A tryptophan projects from a helix of the archaeal ribonuclease VapC9, close to a pair of glutamates and a loop rich in acidic residues. This patch was the site for a nanobody of 120 residues.

Target sequence: MKVLLDTNILMAPEQLGLDVFSELERLGYLEWLVPQPVIEELSWLSEHSKKGRDRRAARVGLGLAARCARIPGYGEADDILETLAVDLGAAVLTSDRELKKRLSRRGITVIYPRQSRYLEIAMQKEY

Starting nanobody: QVQLQESGGGLVQAGGSLRLSCAASGSVGPIFTMGWYRQAPGKQRELVAHSNYKGTTYYADSVKGRFTISRDNAKNTVYLQMNSLKPEDTAVYYCNAKMPSDDGPTKKYWGQGTQVTVSS

This is the structural model for those sequences.
Amino acid sequence: MKVLLDTNILMAPEQLGLDVFSELERLGYLEWLVPQPVIEELSWLSEHSKKGRDRRAARVGLGLAARCARIPGYGEADDILETLAVDLGAAVLTSDRELKKRLSRRGITVIYPRQSRYLEIAMQKEY
Amino acid sequence: QVQLQESGGGLVQAGGSLRLSCAASGSVGPIFTMGWYRQAPGKQRELVAHSNYKGTTYYADSVKGRFTISRDNAKNTVYLQMNSLKPEDTAVYYCNAKMPSDDGPTKKYWGQGTQVTVSS
């Protein structure tokens, strides 16, 4: 199964203490995809974020992104994640509550961190 | 604390031109990306033009060759030059910017929109 990763989740392993890729494998997600705008955002944050912690987390995130397949895309990252999820039939892994709500309204499968301990698939009750 | 304000919309005849401006104000930090979106009645908001921090631009196929995005970093302002306007370009145009935030690594900001109406 395919999963798209956002900027915040790629920065979160140092902040959450979570092995994101082991958890994705446990859930059956073996194709890890990163849109090009997410890579560009991480690169930019590594140099321009005001907080040293965020610059370091962005550098770690770039290292994690190198383990993923890069997907071409242009424009705002949240729009690209939504478009690619539909086009590729992919889930989205995000810790952003507003993005989770937006994607769930579209019927897109969302994976999110729970209690900084594990990943959970968002409840998909559409009846 | 960051506010985006669009201006330059209005009514124009087909074949005419408009220049939209979007100024960022408040606690404006380094801007990662700026872009223009539009929403016609009953349609979803769509990306029109986008500029990243490297100066790379993207245009929707429907506007390519007619619209030009540019930035004035000294004024924290992005422009959309719209030429050869068509009735199909009628929409509310929104400015968008993404920059560092205290609430997370980045935050998106949206303007309130400016109406563009192209009459035939």

Residues are numbered sequentially along each chain, without an antibody numbering scheme. All structures were modelled, and every reported effect rests on a computed assessment of the interface rather than a measurement.

In the starting model, the target's W44 was surrounded by nanobody residues P30 and F32 (CDR1), Y53 (CDR2) and P100 (CDR3). The CDR3 lysines K98 and K108 formed salt bridges with target carboxylates, and framework residue Y37 hydrogen-bonded to target D79. Each candidate was made from, and compared with, the best design so far, called the incumbent.

The first candidate combined F32L and K98S and was predicted to be strongly deleterious. No reliable complex emerged. The F32 ring had rested against target E40, E41 and W44, while K98 had paired with E41 and E76. A smaller hydrophobic group and a lost positive charge could each have contributed.

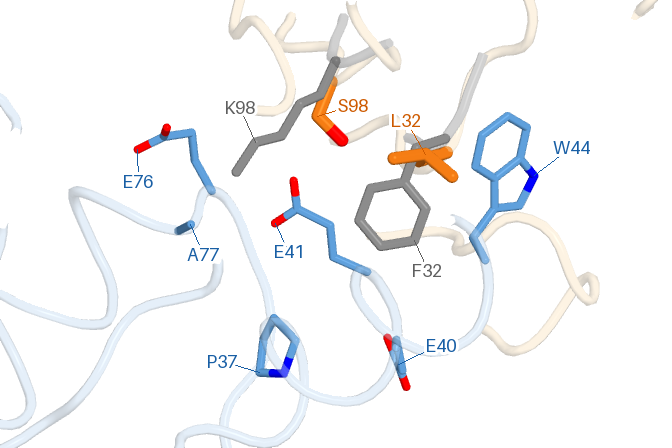
F32L and K98S near target E40, E41, W44 and E76, with old side chains gray, new ones orange and target residues blue. Each close-up shows one of several predicted models, with close polar atoms joined by dashes; some don't hold up in repeat predictions, and the text doesn't count them.

P30D was predicted to be neutral. Aspartate only grazed target W44 and H48, where proline had packed against W44, suggesting that this CDR1 contact mattered little. The starting design remained the incumbent.

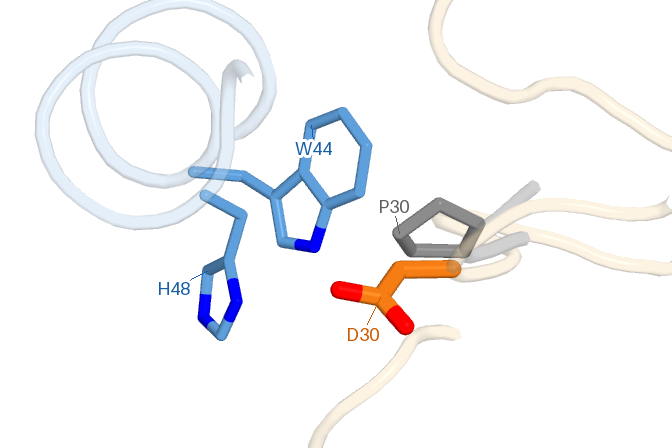
P30D beside target W44 and H48.

Pairing I31V with K108W was predicted to be highly deleterious, and left the binding mode uncertain. I31 in CDR1 had hardly reached target W44, whereas K108 had formed salt bridges with E76 and D78. Tryptophan cannot supply that charge, making it the likelier cause, although the pair was not separated.

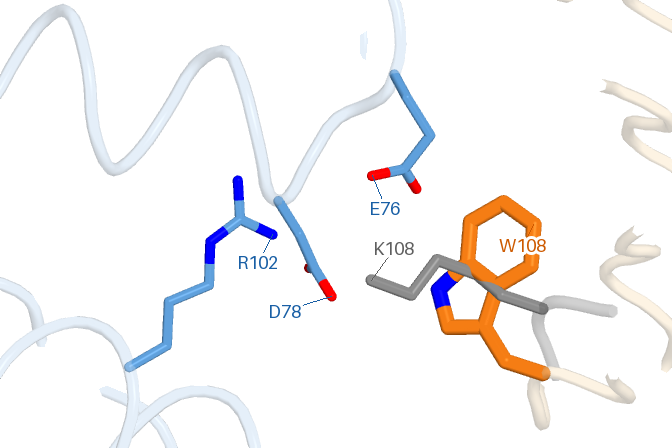
K108W with target E76, D78 and R102.

The CDR3 mutation G104K was predicted to be beneficial and became the incumbent. Neither glycine nor lysine held a steady contact with the target. Neighboring P105 exchanged target N8 for D54, and K98 lost its salt bridge to E76. These changes did not clearly explain the gain, though replacing a flexible glycine may have restrained the loop.

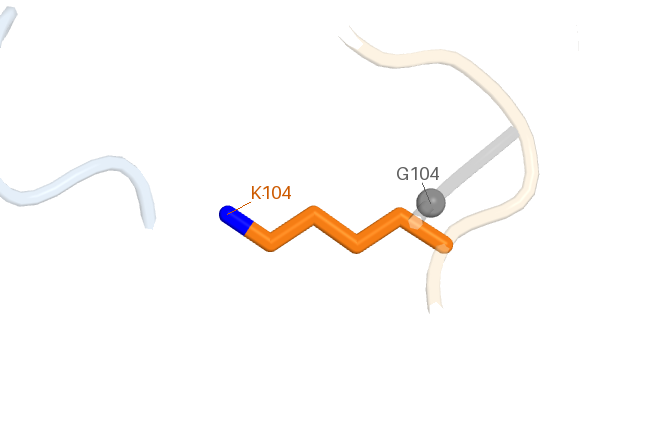
G104K, with no target residue near enough to be drawn.

For N52F in CDR2, the predicted effect was strongly deleterious. Asparagine had only brushed target E40; phenylalanine packed against P37 and E40, but the nanobody shifted. Despite a new salt bridge from its K54 to target E47, it lost the K98 bridge to E41 and the D102 backbone hydrogen bond to K51. The ring was probably too large for the original arrangement.

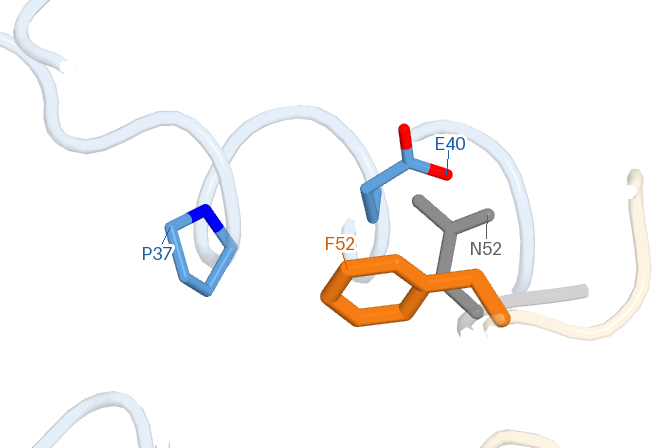
N52F near target P37 and E40, with the old binder overlaid on the new pose.

I31M with K98R was predicted to be severely deleterious, yielding no dependable model of the complex. Arginine retained the charge that had paired K98 with target E41, so its broader head may have fitted poorly. The methionine introduced at the edge of the interface could also have been responsible.

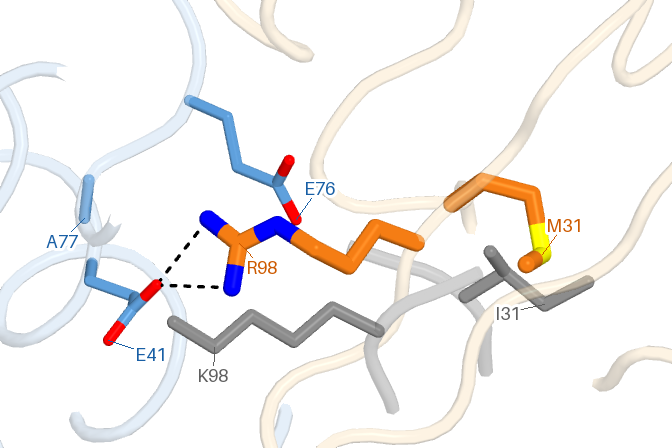
K98R and I31M, shown with target E41, E76 and A77.

The candidate carrying F32V and D102A was predicted to be deleterious. Valine kept contact with target W44 but no longer reached E40 or E41. In CDR3, alanine preserved the hydrogen bond to target K51, which came from the backbone. Lost packing at position 32 was thus a plausible cause, though nanobody P105 also left target L45 and D54.

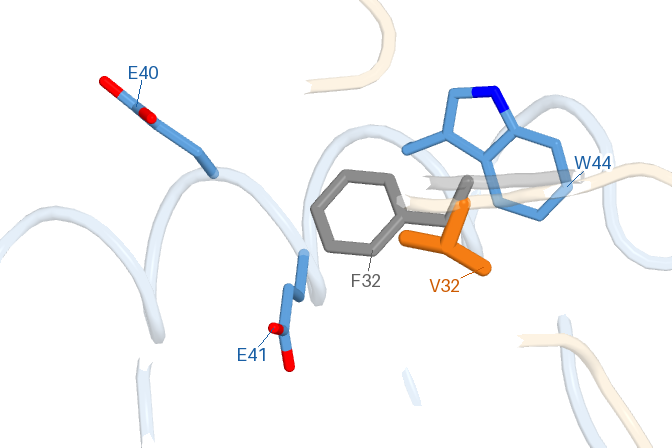
F32V against target E40, E41 and W44.

Together, F32L and P105Y were predicted to be strongly deleterious. Leucine lost the contact with target E40. In CDR3, where proline had sat against target M11, L45 and D54, tyrosine left L45, spread toward N8 and A57, and hydrogen-bonded to Q15 and the M11 backbone. Meanwhile, nanobody T106 lost its hydrogen bond and packing with E41. The new contacts apparently did not make up for the old.

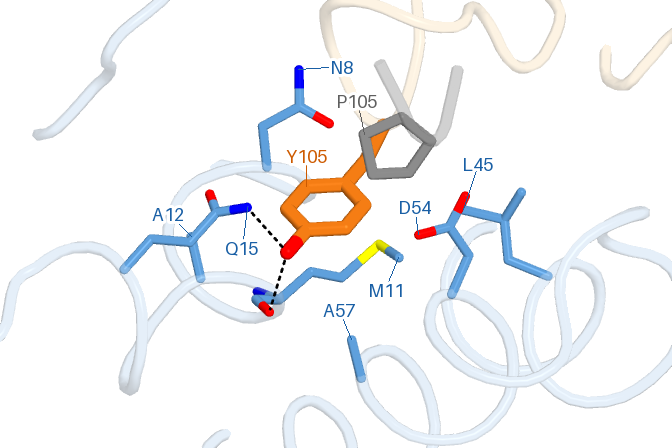
P105Y among target N8, M11, Q15, L45, D54 and A57.

Y53I plus P105W was also predicted to be highly deleterious, and the nanobody could not be placed with confidence. The pair removed an aromatic partner of target W44 and put a bulky indole where a compact proline had fitted. Either could have disrupted the interface.

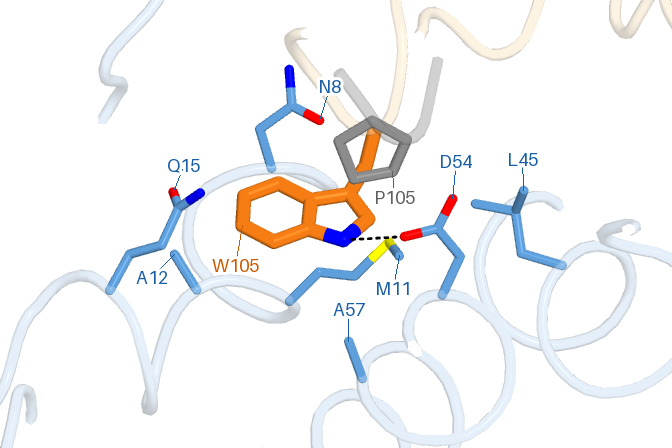
P105W near target M11, L45 and D54.

T33A and T56I were jointly predicted to be beneficial, and both joined G104K in the incumbent. Position 33 in CDR1 had no persistent target contact before or after. In CDR2, isoleucine just reached target Y74, offering a nonpolar surface to its ring. Nanobody K98 regained its salt bridge to E76, and Y37 moved its packing from E76 to D79. Neither mutation could be credited alone.

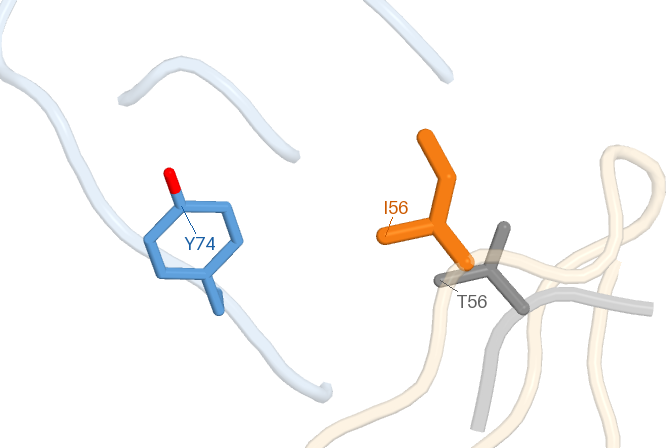
T56I next to target Y74.

The prediction for P30S was neutral, and the incumbent stood. Serine lay against target W44 as proline had, again suggesting that this position did not need a proline ring.

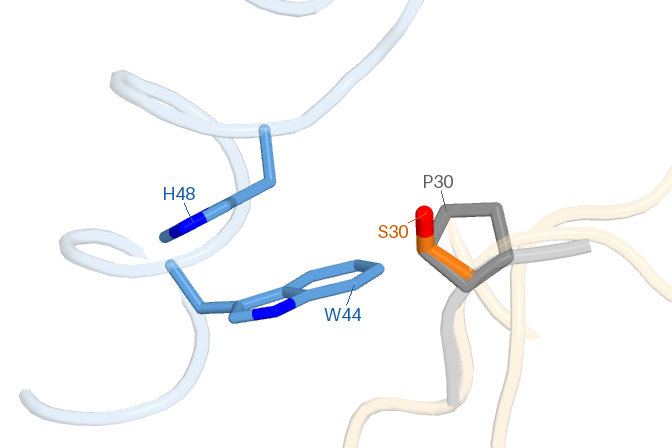
P30S beside target W44 and H48.

The adjacent CDR3 mutations S101P and D102E were predicted to be strongly deleterious. Both original residues had lain by target K51. Proline instead packed against E41 and W44, while glutamate hydrogen-bonded to S49 and the K50 backbone. The K51 hydrogen bond disappeared, as did the distant one from nanobody Y37 to D79, suggesting that a reshaped loop had unsettled the wider interface.

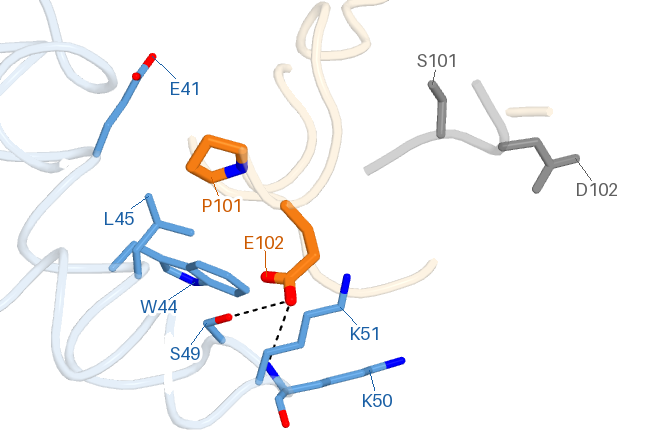
S101P and D102E near target E41, W44, S49, K50 and K51, with the old binder overlaid on the new pose.

K108Q alone was predicted to be severely deleterious. Glutamine made no lasting contact where lysine had bridged target E76 and D78. The nanobody shifted, losing the K98 salt bridge to E41 and the Y37 hydrogen bond to D79. As with tryptophan, an uncharged residue seemed unable to anchor this acidic stretch, even though it removed a like charge near target R102.

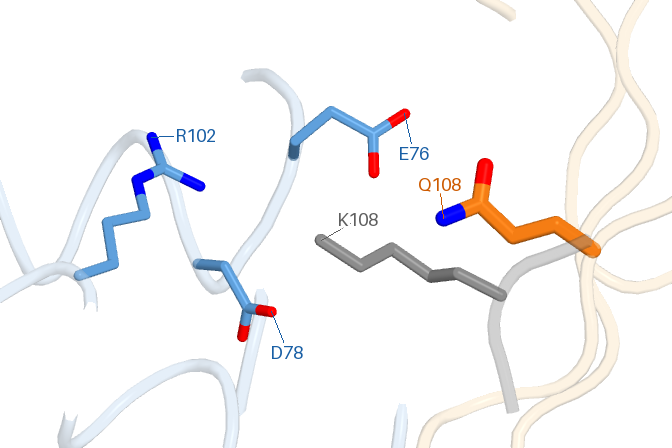
K108Q with target E76, D78 and R102.

T106L in CDR3 was predicted to be strongly beneficial and was carried into the incumbent. Threonine had hydrogen-bonded to target E41 and packed against E41 and L45. Leucine gave up the hydrogen bond, kept that packing and also reached W44, while the nanobody's S101 backbone gained a hydrogen bond to K51. Covering the hydrophobic surface of W44 and L45 was probably worth more than the hydroxyl interaction.

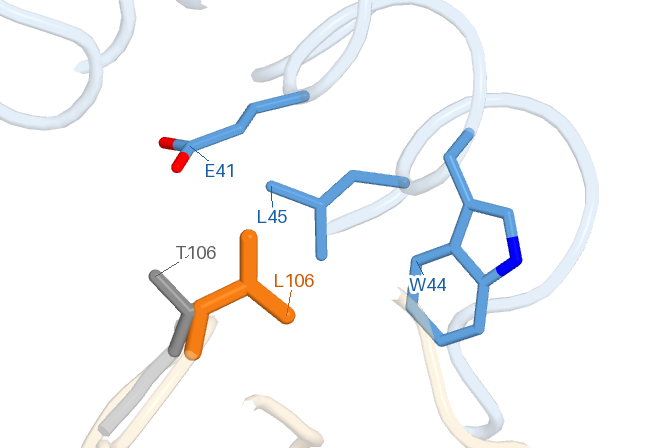
T106L against target E41, W44 and L45.

Y58S with S101D was predicted to be neutral and was not retained. In CDR2, serine still met target Y74 but lost the tyrosine's contact with G75. Aspartate merely grazed K51, without the S101 backbone hydrogen bond. Both lost contacts appeared dispensable, unless opposing effects had cancelled.

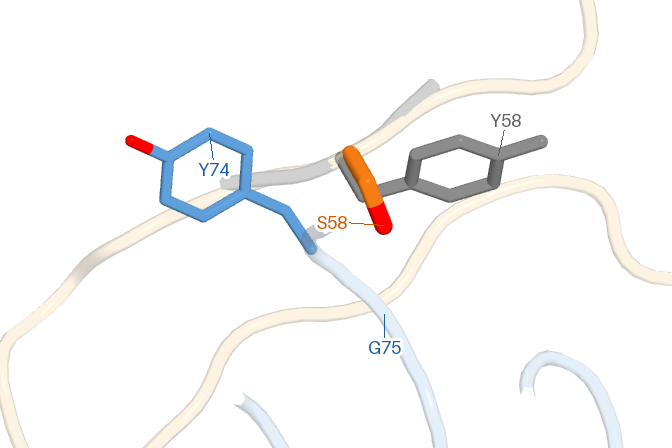
Y58S near target Y74 and G75.

L106Y was predicted to be deleterious. Tyrosine kept the packing on target E41 and L45 and added a hydrogen bond to N8, but lost W44. Threonine had also lacked that contact, supporting the inference that leucine's advantage lay in its fit against the indole.

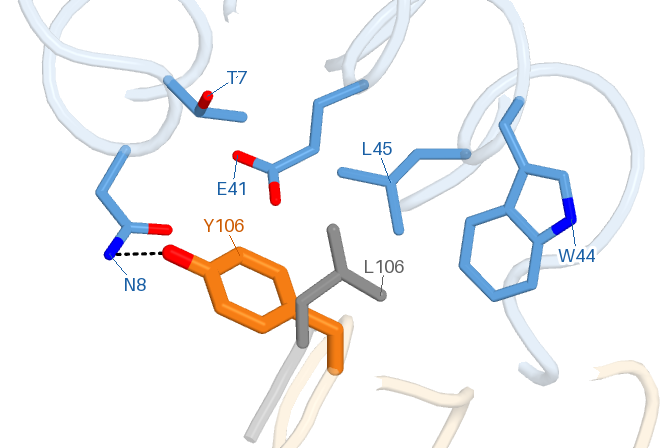
L106Y among target N8, E41, W44 and L45.

Y53L combined with P100L was predicted to be strongly deleterious. Both leucines still touched target W44, and L100 also reached S49, but the backbone hydrogen bonds from nanobody S101 and D102 to K51 were lost. Removing proline may have loosened CDR3, although losing the aromatic ring at position 53 could also have mattered.

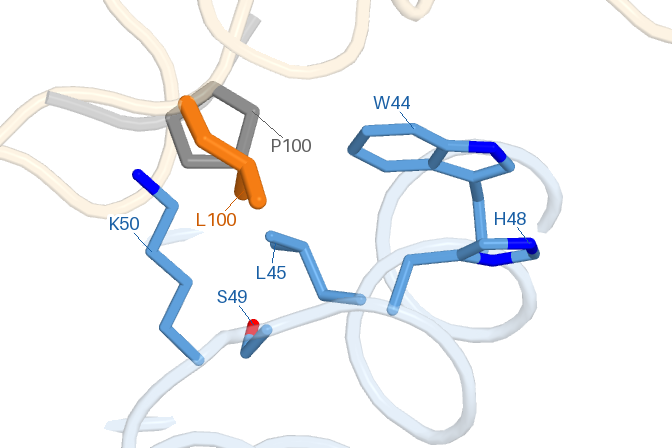
P100L near target W44, H48 and S49.

The best design overall carried T33A, T56I, G104K and T106L. Its interface was modelled with confidence and predicted to be far better than that of the starting nanobody.

Final nanobody: QVQLQESGGGLVQAGGSLRLSCAASGSVGPIFAMGWYRQAPGKQRELVAHSNYKGITYYADSVKGRFTISRDNAKNTVYLQMNSLKPEDTAVYYCNAKMPSDDKPLKKYWGQGTQVTVSS

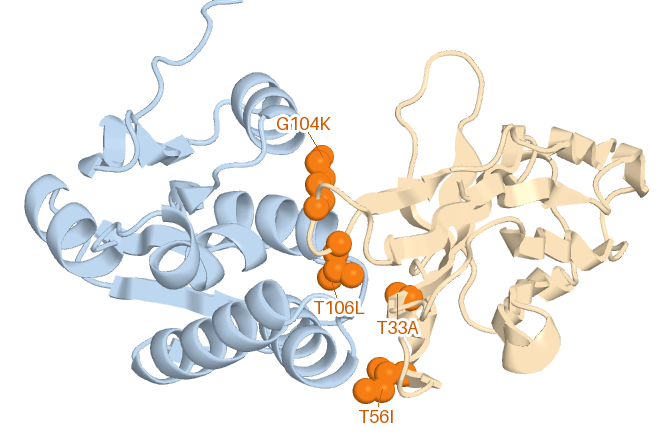
The final complex, with the target pale blue, the nanobody pale orange and side chains that differ from the start as orange spheres.

The predictions favored a binder that combined close packing around the target's W44 and L45 with positive charges facing its carboxylates. The clearest preferences were leucine at nanobody position 106, over threonine or tyrosine, and lysine at 108, facing target E76 and D78. They also supported keeping K98 opposite E41 and E76, aromatic F32 and Y53 against W44, and compact prolines at 100 and 105, although these positions were changed only in pairs. The favored models retained hydrogen bonds from nanobody Y37 to target D79 and from the CDR3 backbone to K51.

At the margins, lysine was preferred to glycine at nanobody position 104, A33 and I56 helped as a pair, and positions 30, 58 and 101 tolerated the small polar residues tried. The predictions argued against neutralizing the interfacial lysines, placing a bulky ring at position 52 and probably at 105, or gaining new contacts at the expense of established ones.